A small helical binder against TolC from Nitrincola

A tryptophan, the only one in the target sequence, sat at one side of the site, near the end of the chain. Beside it ran a strip of leucines, valines and phenylalanines, bordered by charged residues. The target was the outer membrane protein TolC from Nitrincola, possibly a single domain of it, and the binder was a 70-residue miniprotein of three helices.

Target sequence: MDDTQRAVTESTRTLLRTLQTSVQSVKAREQSILSRETALRATEEGFNVGTRNVVDVLQAEQALFEARLAYSNARIDHVNTLFRFKQTLGTLSPEDVTALDNWLLERD

Starting binder: PKFSKRTIKVIKRRLKRALRKLENSDEADDPYTQLLMDMAREAIEEVEENPDGDVDAENVIPVVLALDFL

Folding the sequences together gives this model.
């Protein structure tokens, strides 16, 4: 394996792991939105009964906005990583095919 | 390149499951979801048109991996 082929193989492995991590990030950001929505509702109830003030509600609303932004950014990052991985596969070697074959079967 | 027959079966099963999940999603009209659905449909077509496993990897492998966790 020459240095060029070794570099392509290593880039493919890195992008493969990044792609999987980006999928996990999208799911985690979606769950963060759900958690922030629940927290906002709880904080609103505390405000209504006098255990929380308006600053608490505004802070919970800001946290929900930030979670939604992070979700949108994670989805964009996932698409970008997908296209980078697709570009790398245009130079796929037989060794890379074997590695991808094993990777896919392990996850089944 | 040519993948094993077992791998092609796994890829096809996962792509079809993921496509069905995306189509039934509350976000099905979202541009991100639409892009993934289109890519999944193209990947399924590629796999079904090449049952011997000799598929265009750049149009199949990123898609199945991108959808694997969803």
């Amino acid at each position: 394996m020459d240095d060029t082929q070794r570099a392509v193989t290593e880039s493919t492995r890195t992008l493969l792991r990044t792609l999987q991590t980006s999928v996990q990030s999208v799911k985690a950001r979606e769950q963060s939105i759900l958690s922030r929505e629940t927290a906002l509702r709880a904080t609103e109830e505390g405000f209504n009964v006098g255990t929380r003030n308006v600053v608490d509600v505004l802070q919970a609303e800001q946290a929900l906005f930030e979670a939604r932004l992070a979700y949108s950014n994670a989805r964009i990052d996932h698409v970008n990583t997908l296209f980078r991985f697709k570009q790398t596969l245009g130079t796929l070697s037989p060794e890379d095919v074997t590695a991808l074959d094993n990777w896919l079967l392990e996850r089944d | 390149p040519k993948f094993s027959k077992r791998t092609i079966k796994v890829i096809k099963r996962r792509l079809k499951r993921a496509l069905r999940k995306l189509e039934n999603s509350d976000e099905a009209d979202d541009p991100y979801t639409q892009l993934l659905m289109d890519m999944a449909r193209e990947a399924i077509e590629e796999v079904e048109e090449n049952p011997d496993g000799d598929v265009d990897a750049e149009n199949v492998i990123p898609v199945v991996l991108a959808l694997d966790f969803l």

All structures and outcomes here were computed, with a model's rating of the interface standing in for any measurement of binding.

At the start, the binder's first helix followed the target's tail, from D101 to D108. Its second helix covered target V79, L82 and F83, and its third lay along the hydrophobic strip, reaching W103. Each round edited the running best and was compared with it.

The first round paired Y32F with A57V, and predicted binding was reduced. Binder Y32, in helix 2, had rested on target R75 and V79 and hydrogen-bonded to H78, while A57, in helix 3, only grazed L89 and L92. Phenylalanine lacks tyrosine's hydroxyl, a plausible cost, but the variant could not be placed reliably and the two edits could not be separated.

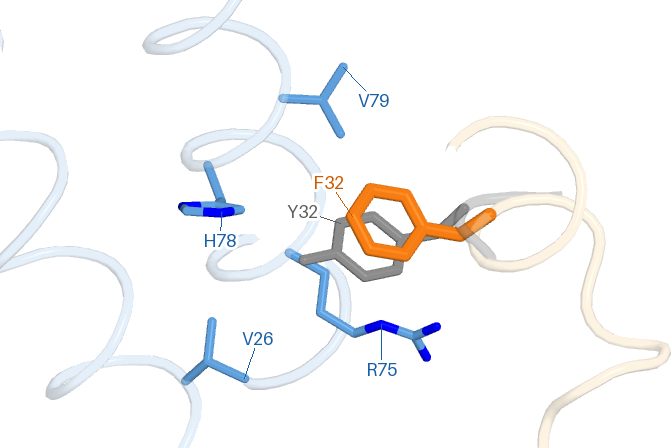
Y32F is shown near target R75, H78 and V79, with the old side chain gray, the new one orange and target residues blue. Only one of the repeated predictions is pictured each time, with dashes for its possible hydrogen bonds; some don't hold up in repeat predictions, and the text doesn't count them.

Round two combined K21M, E58Y, D68S and F69H, which proved inferior by the score. In helix 3, D68 had formed a salt bridge with target R107, F69 had leaned on V23, and E58 had lain against K86; K21 had no lasting contact. Losing a charge pair and a hydrophobic ring may have mattered, though the modelled complex was too uncertain to tell.

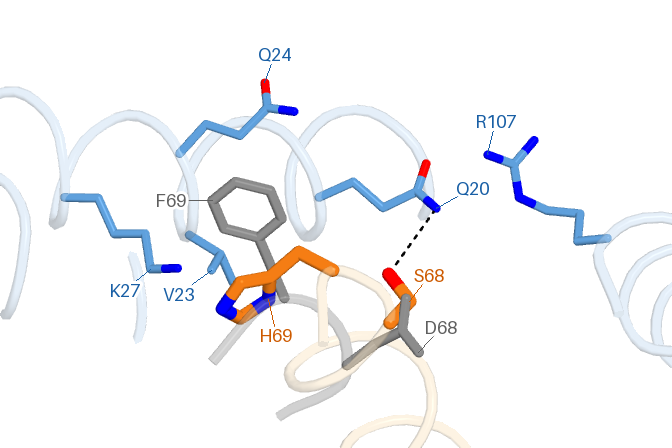
F69H and D68S are shown with target Q20, V23, Q24, K27 and R107.

Y32R came alone in round three and reduced predicted binding. No dependable pose emerged. Arginine would replace a flat ring with a flexible, positively charged chain beside target R75, probably giving up packing and adding repulsion.

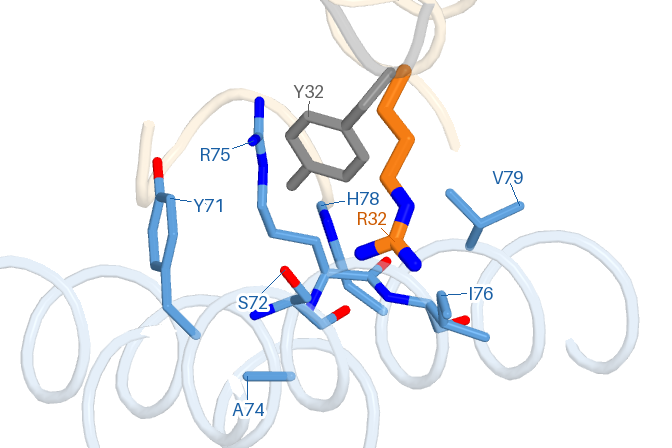
Y32R, laid onto the earlier design's pose, is shown near target R75, H78 and V79.

With I11V, Y32K, A57G and E58K in round four, predicted binding was again reduced. Binder I11, in helix 1, had touched target L104, and valine is shorter. Glycine tends to loosen a helix, and the lysines would sit near target R75 and K86. Without a trustworthy pose, all remained suspects.

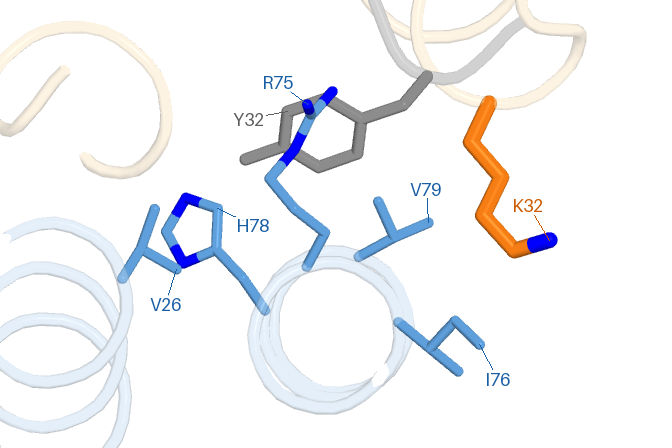
Y32K is shown with target V26, R75, H78 and V79.

Round five brought D30W, T33R, E58A and P62T, an inferior set by the score. The binder's loop residue D30 had paired with target R75, which T33 only brushed, and P62 had nestled among L82, F85, K86 and L89. The edits removed an acid near R75, added a base there and put a polar group in a largely oily pocket. Their shares were unknown, and the pose was uncertain.

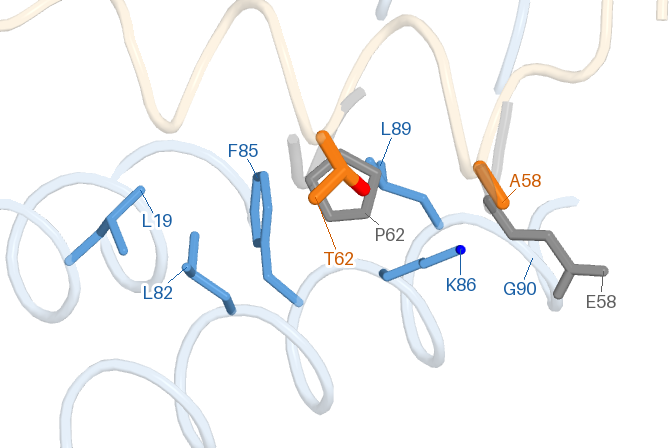
P62T and E58A are shown with target L82, F85, K86 and L89.

Round six isolated E58K, and predicted binding was essentially unchanged. Binder E58 had hydrogen-bonded to target K86 through its own backbone, which a lysine could also do. That might explain the tolerance for reversed charge, although this pose was also unreliable. The starting design remained the running best.

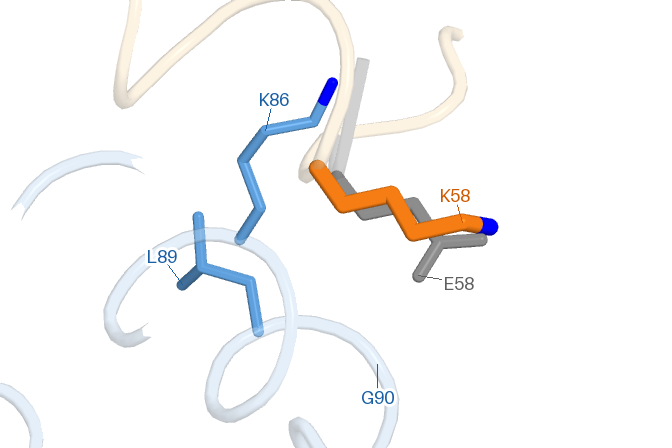
E58K is shown beside target K86, L89 and G90.

R6K, R14K, D30R and L70Q together reduced predicted binding in round seven. In helix 1, R6 had rested on target L105, and R14 had bound both D108 and the backbone of R107. The terminal L70 only skimmed V23 and K27. Lysine offers fewer hydrogen bonds than arginine, and D30R would turn attraction to R75 into repulsion, but no firm pose supported either explanation.

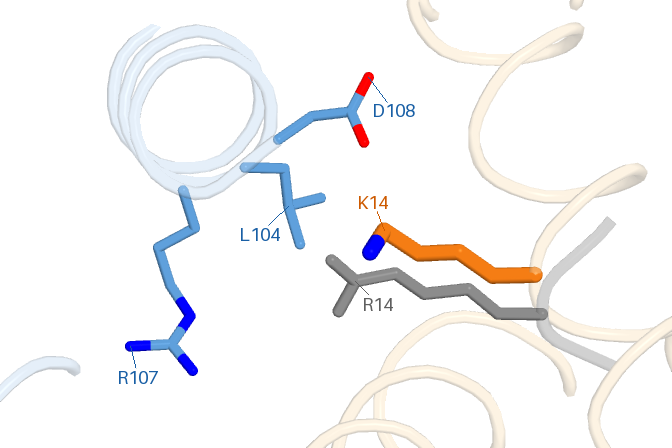
R14K is shown with target L104, R107 and D108.

Round eight introduced L35F, E58Q and A66T; predicted binding improved, and the three became part of the running best. In helix 2, F35 covered target V79 and F83 as leucine had, with a broader surface. Q58 added a hydrogen bond to the backbone of K86 and lay against L89 and G90. Where A66 had touched L82, T66 met H78 and hydrogen-bonded to it. Any of these could have contributed.

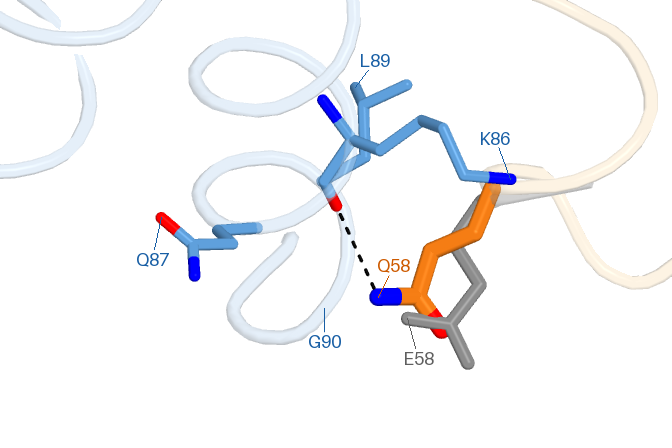
E58Q is shown with target K86, Q87, L89 and G90.

In round nine, T7K was inferior by the score. Binder T7, in helix 1, had hydrogen-bonded to target D101 while touching L104. Lysine might seem a natural partner for aspartate, yet the variant had no convincing pose, suggesting that a short hydroxyl side chain fitted better than a long charged one.

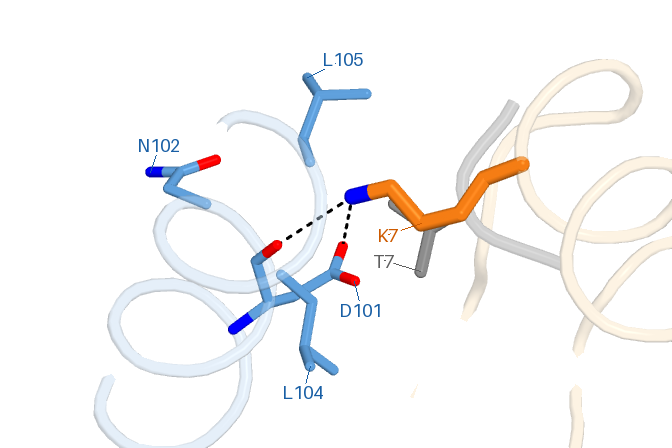
T7K is shown near target D101, L104 and L105.

Round ten tested Y32K by itself, and predicted binding was sharply reduced. The tyrosine had spanned target R75, H78 and V79, hydrogen-bonding to the histidine. Its replacement left the binder without a reliable placement, probably because lysine, like arginine, lost the ring and brought positive charge beside R75.

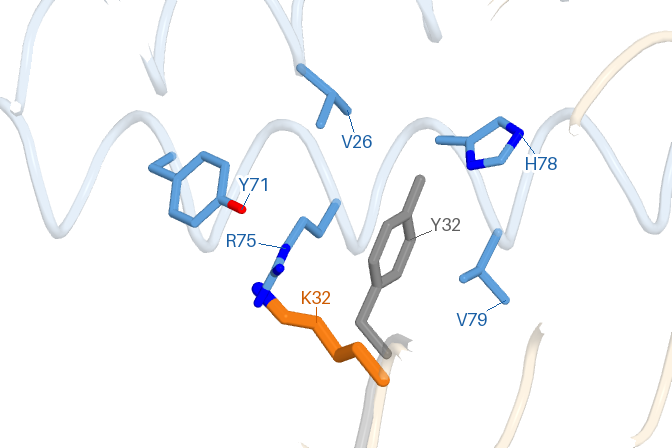
Y32K, laid onto the earlier design's pose, is shown with target R75, H78 and V79.

F3L, I61L, L65I and D68M made up round eleven, which was superior by the score and was carried forward. Binder D68 had by then almost lost touch with target R107, whereas M68 lay across W103, L104 and R107. L61 kept L89, trading F85 for L100 and L104, and I65 kept L16, F85 and W103, trading L104 for L19. Broader hydrophobic coverage may have outweighed the losses: L3 drew back from V97 and D101, R14 and Q58 each lost a hydrogen bond, and F69 left L19.

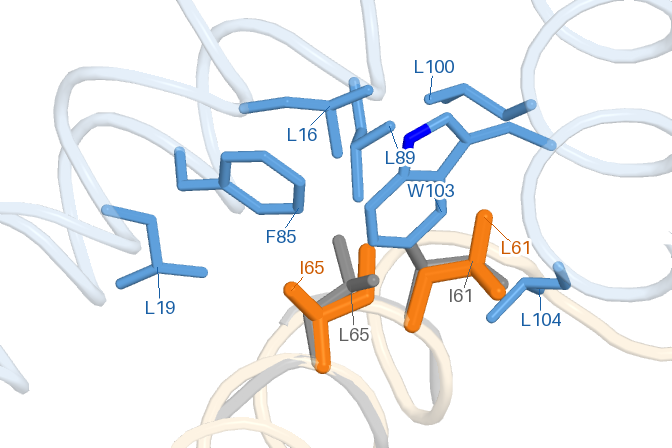
L65I and I61L are shown among target L16, L19, F85, L89, L100, W103 and L104.

Round twelve added P1M and V63P, improving predicted binding and giving a new running best. M1 rested on target V97 just as proline had, and position 63, in helix 3, made no lasting contact either way. Elsewhere, binder V10 reached L105, V64 reached L104 and E27 hydrogen-bonded to Y71, while S4, T7 and T66 each lost an interaction. The contacts offered no clear explanation.

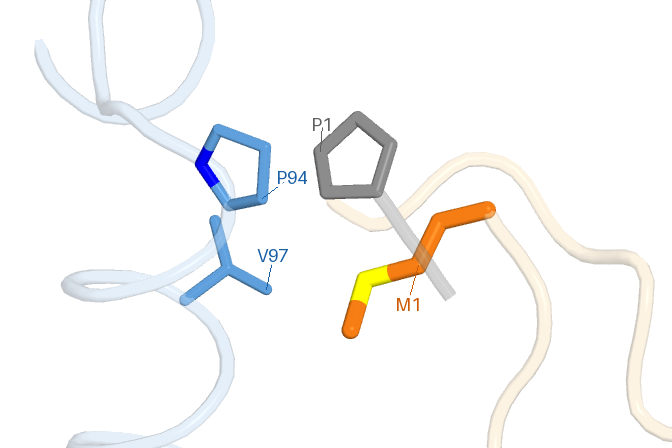
P1M is shown near target P94 and V97.

For V64A, in round thirteen, predicted binding improved, and the edit was kept. The valine, in helix 3, had touched target L104; alanine made no persistent contact. Binder S4 gained hydrogen bonds to D101, while V10 left L105 and M68 left L104. A smaller residue that favors helices may have let the binder settle differently.

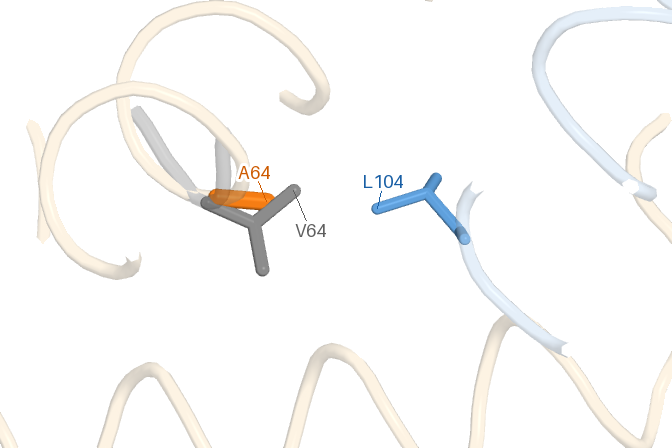
V64A is shown beside target L104.

L70F, in round fourteen, was superior by the score and joined the running best. Leucine had scarcely reached target V23 and K27, but phenylalanine pressed against both and against H78. Its backbone also took over a hydrogen bond to K27 from binder F69. The larger ring appeared to fill an underused spot at the edge of the site.

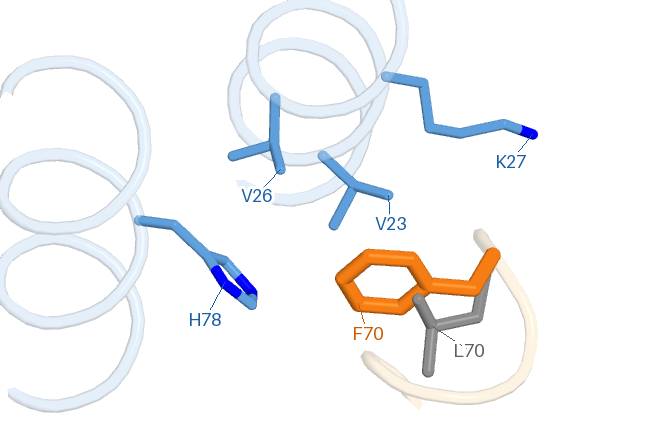
L70F is shown with target V23, V26, K27 and H78.

Round fifteen combined R13I, Y32D, T33S and L61T, and predicted binding was greatly reduced. The edits took away binder R13's salt bridge to target D108, the ring at position 32, and the leucine lying on L89; T33 had been marginal. Although aspartate could in principle pair with R75, no credible pose formed, and no single edit could be blamed.

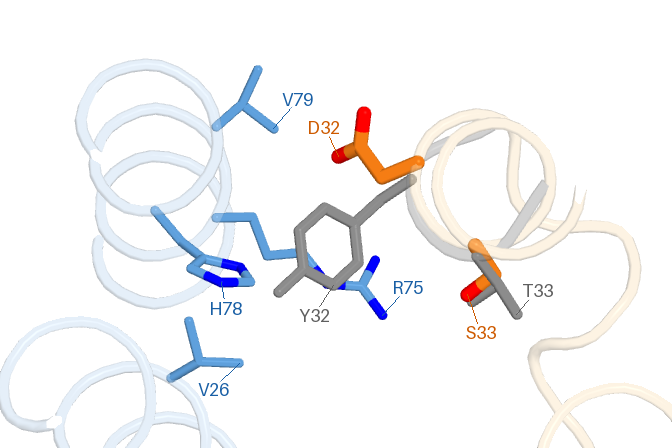
Y32D and T33S, laid onto the earlier design's pose, are shown near target R75, H78 and V79.

In round sixteen, I65Q was far inferior by the score. Isoleucine had sat against target L16, F85 and W103. Glutamine kept the first two but exchanged W103 for L104. Binder M68 also lost W103 and R107, and R14 lost its hydrogen bond to the R107 backbone. Burying a polar amide in this hydrophobic pocket probably unsettled its neighbours.

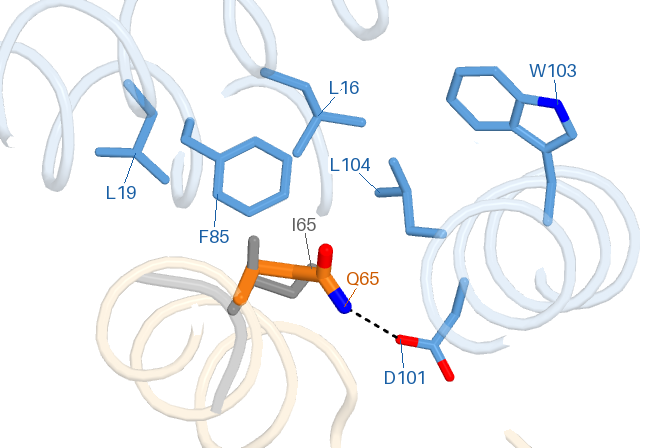
I65Q is shown with target L16, F85, W103 and L104.

The overall best was the design from round fourteen, far superior to the start in predicted binding and with a confidently modelled interface. It carried P1M, F3L, L35F, E58Q, I61L, V63P, V64A, L65I, A66T, D68M and L70F.

Final binder: MKLSKRTIKVIKRRLKRALRKLENSDEADDPYTQFLMDMAREAIEEVEENPDGDVDAQNVLPPAITLMFF

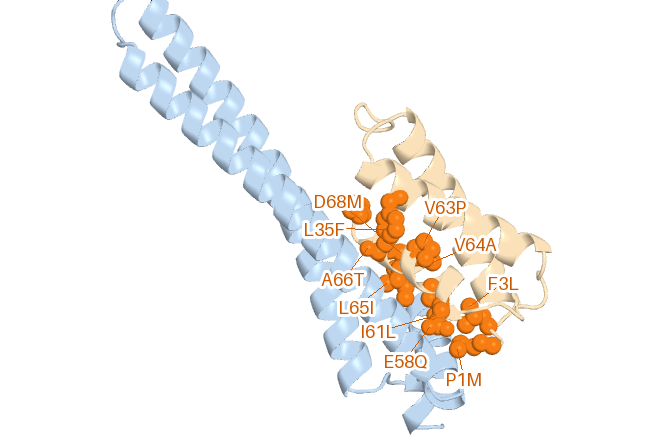
The final complex is shown with the target pale blue, the binder pale orange and side chains that differ from the start as orange spheres.

For this target, the predictions favored a hydrophobic face on helix 3: an aliphatic residue at binder position 65 against target L16, F85 and W103, flanked by L61, P62 and M68, with a small residue at 64 and aromatic rings at 69 and 70 over V23. They also favored tyrosine at 32 against R75, H78 and V79, and threonine at 7 beside D101. Support was less direct for F35, Q58, T66 and M68, which arrived in groups, and for the salt bridges from binder E27 and D30 to target R75 and from R13 and R14 to D108. The clearest things to avoid, by these predictions, were a basic residue at 32, lysine at 7, and a polar side chain at 65, in the pocket beside the tryptophan.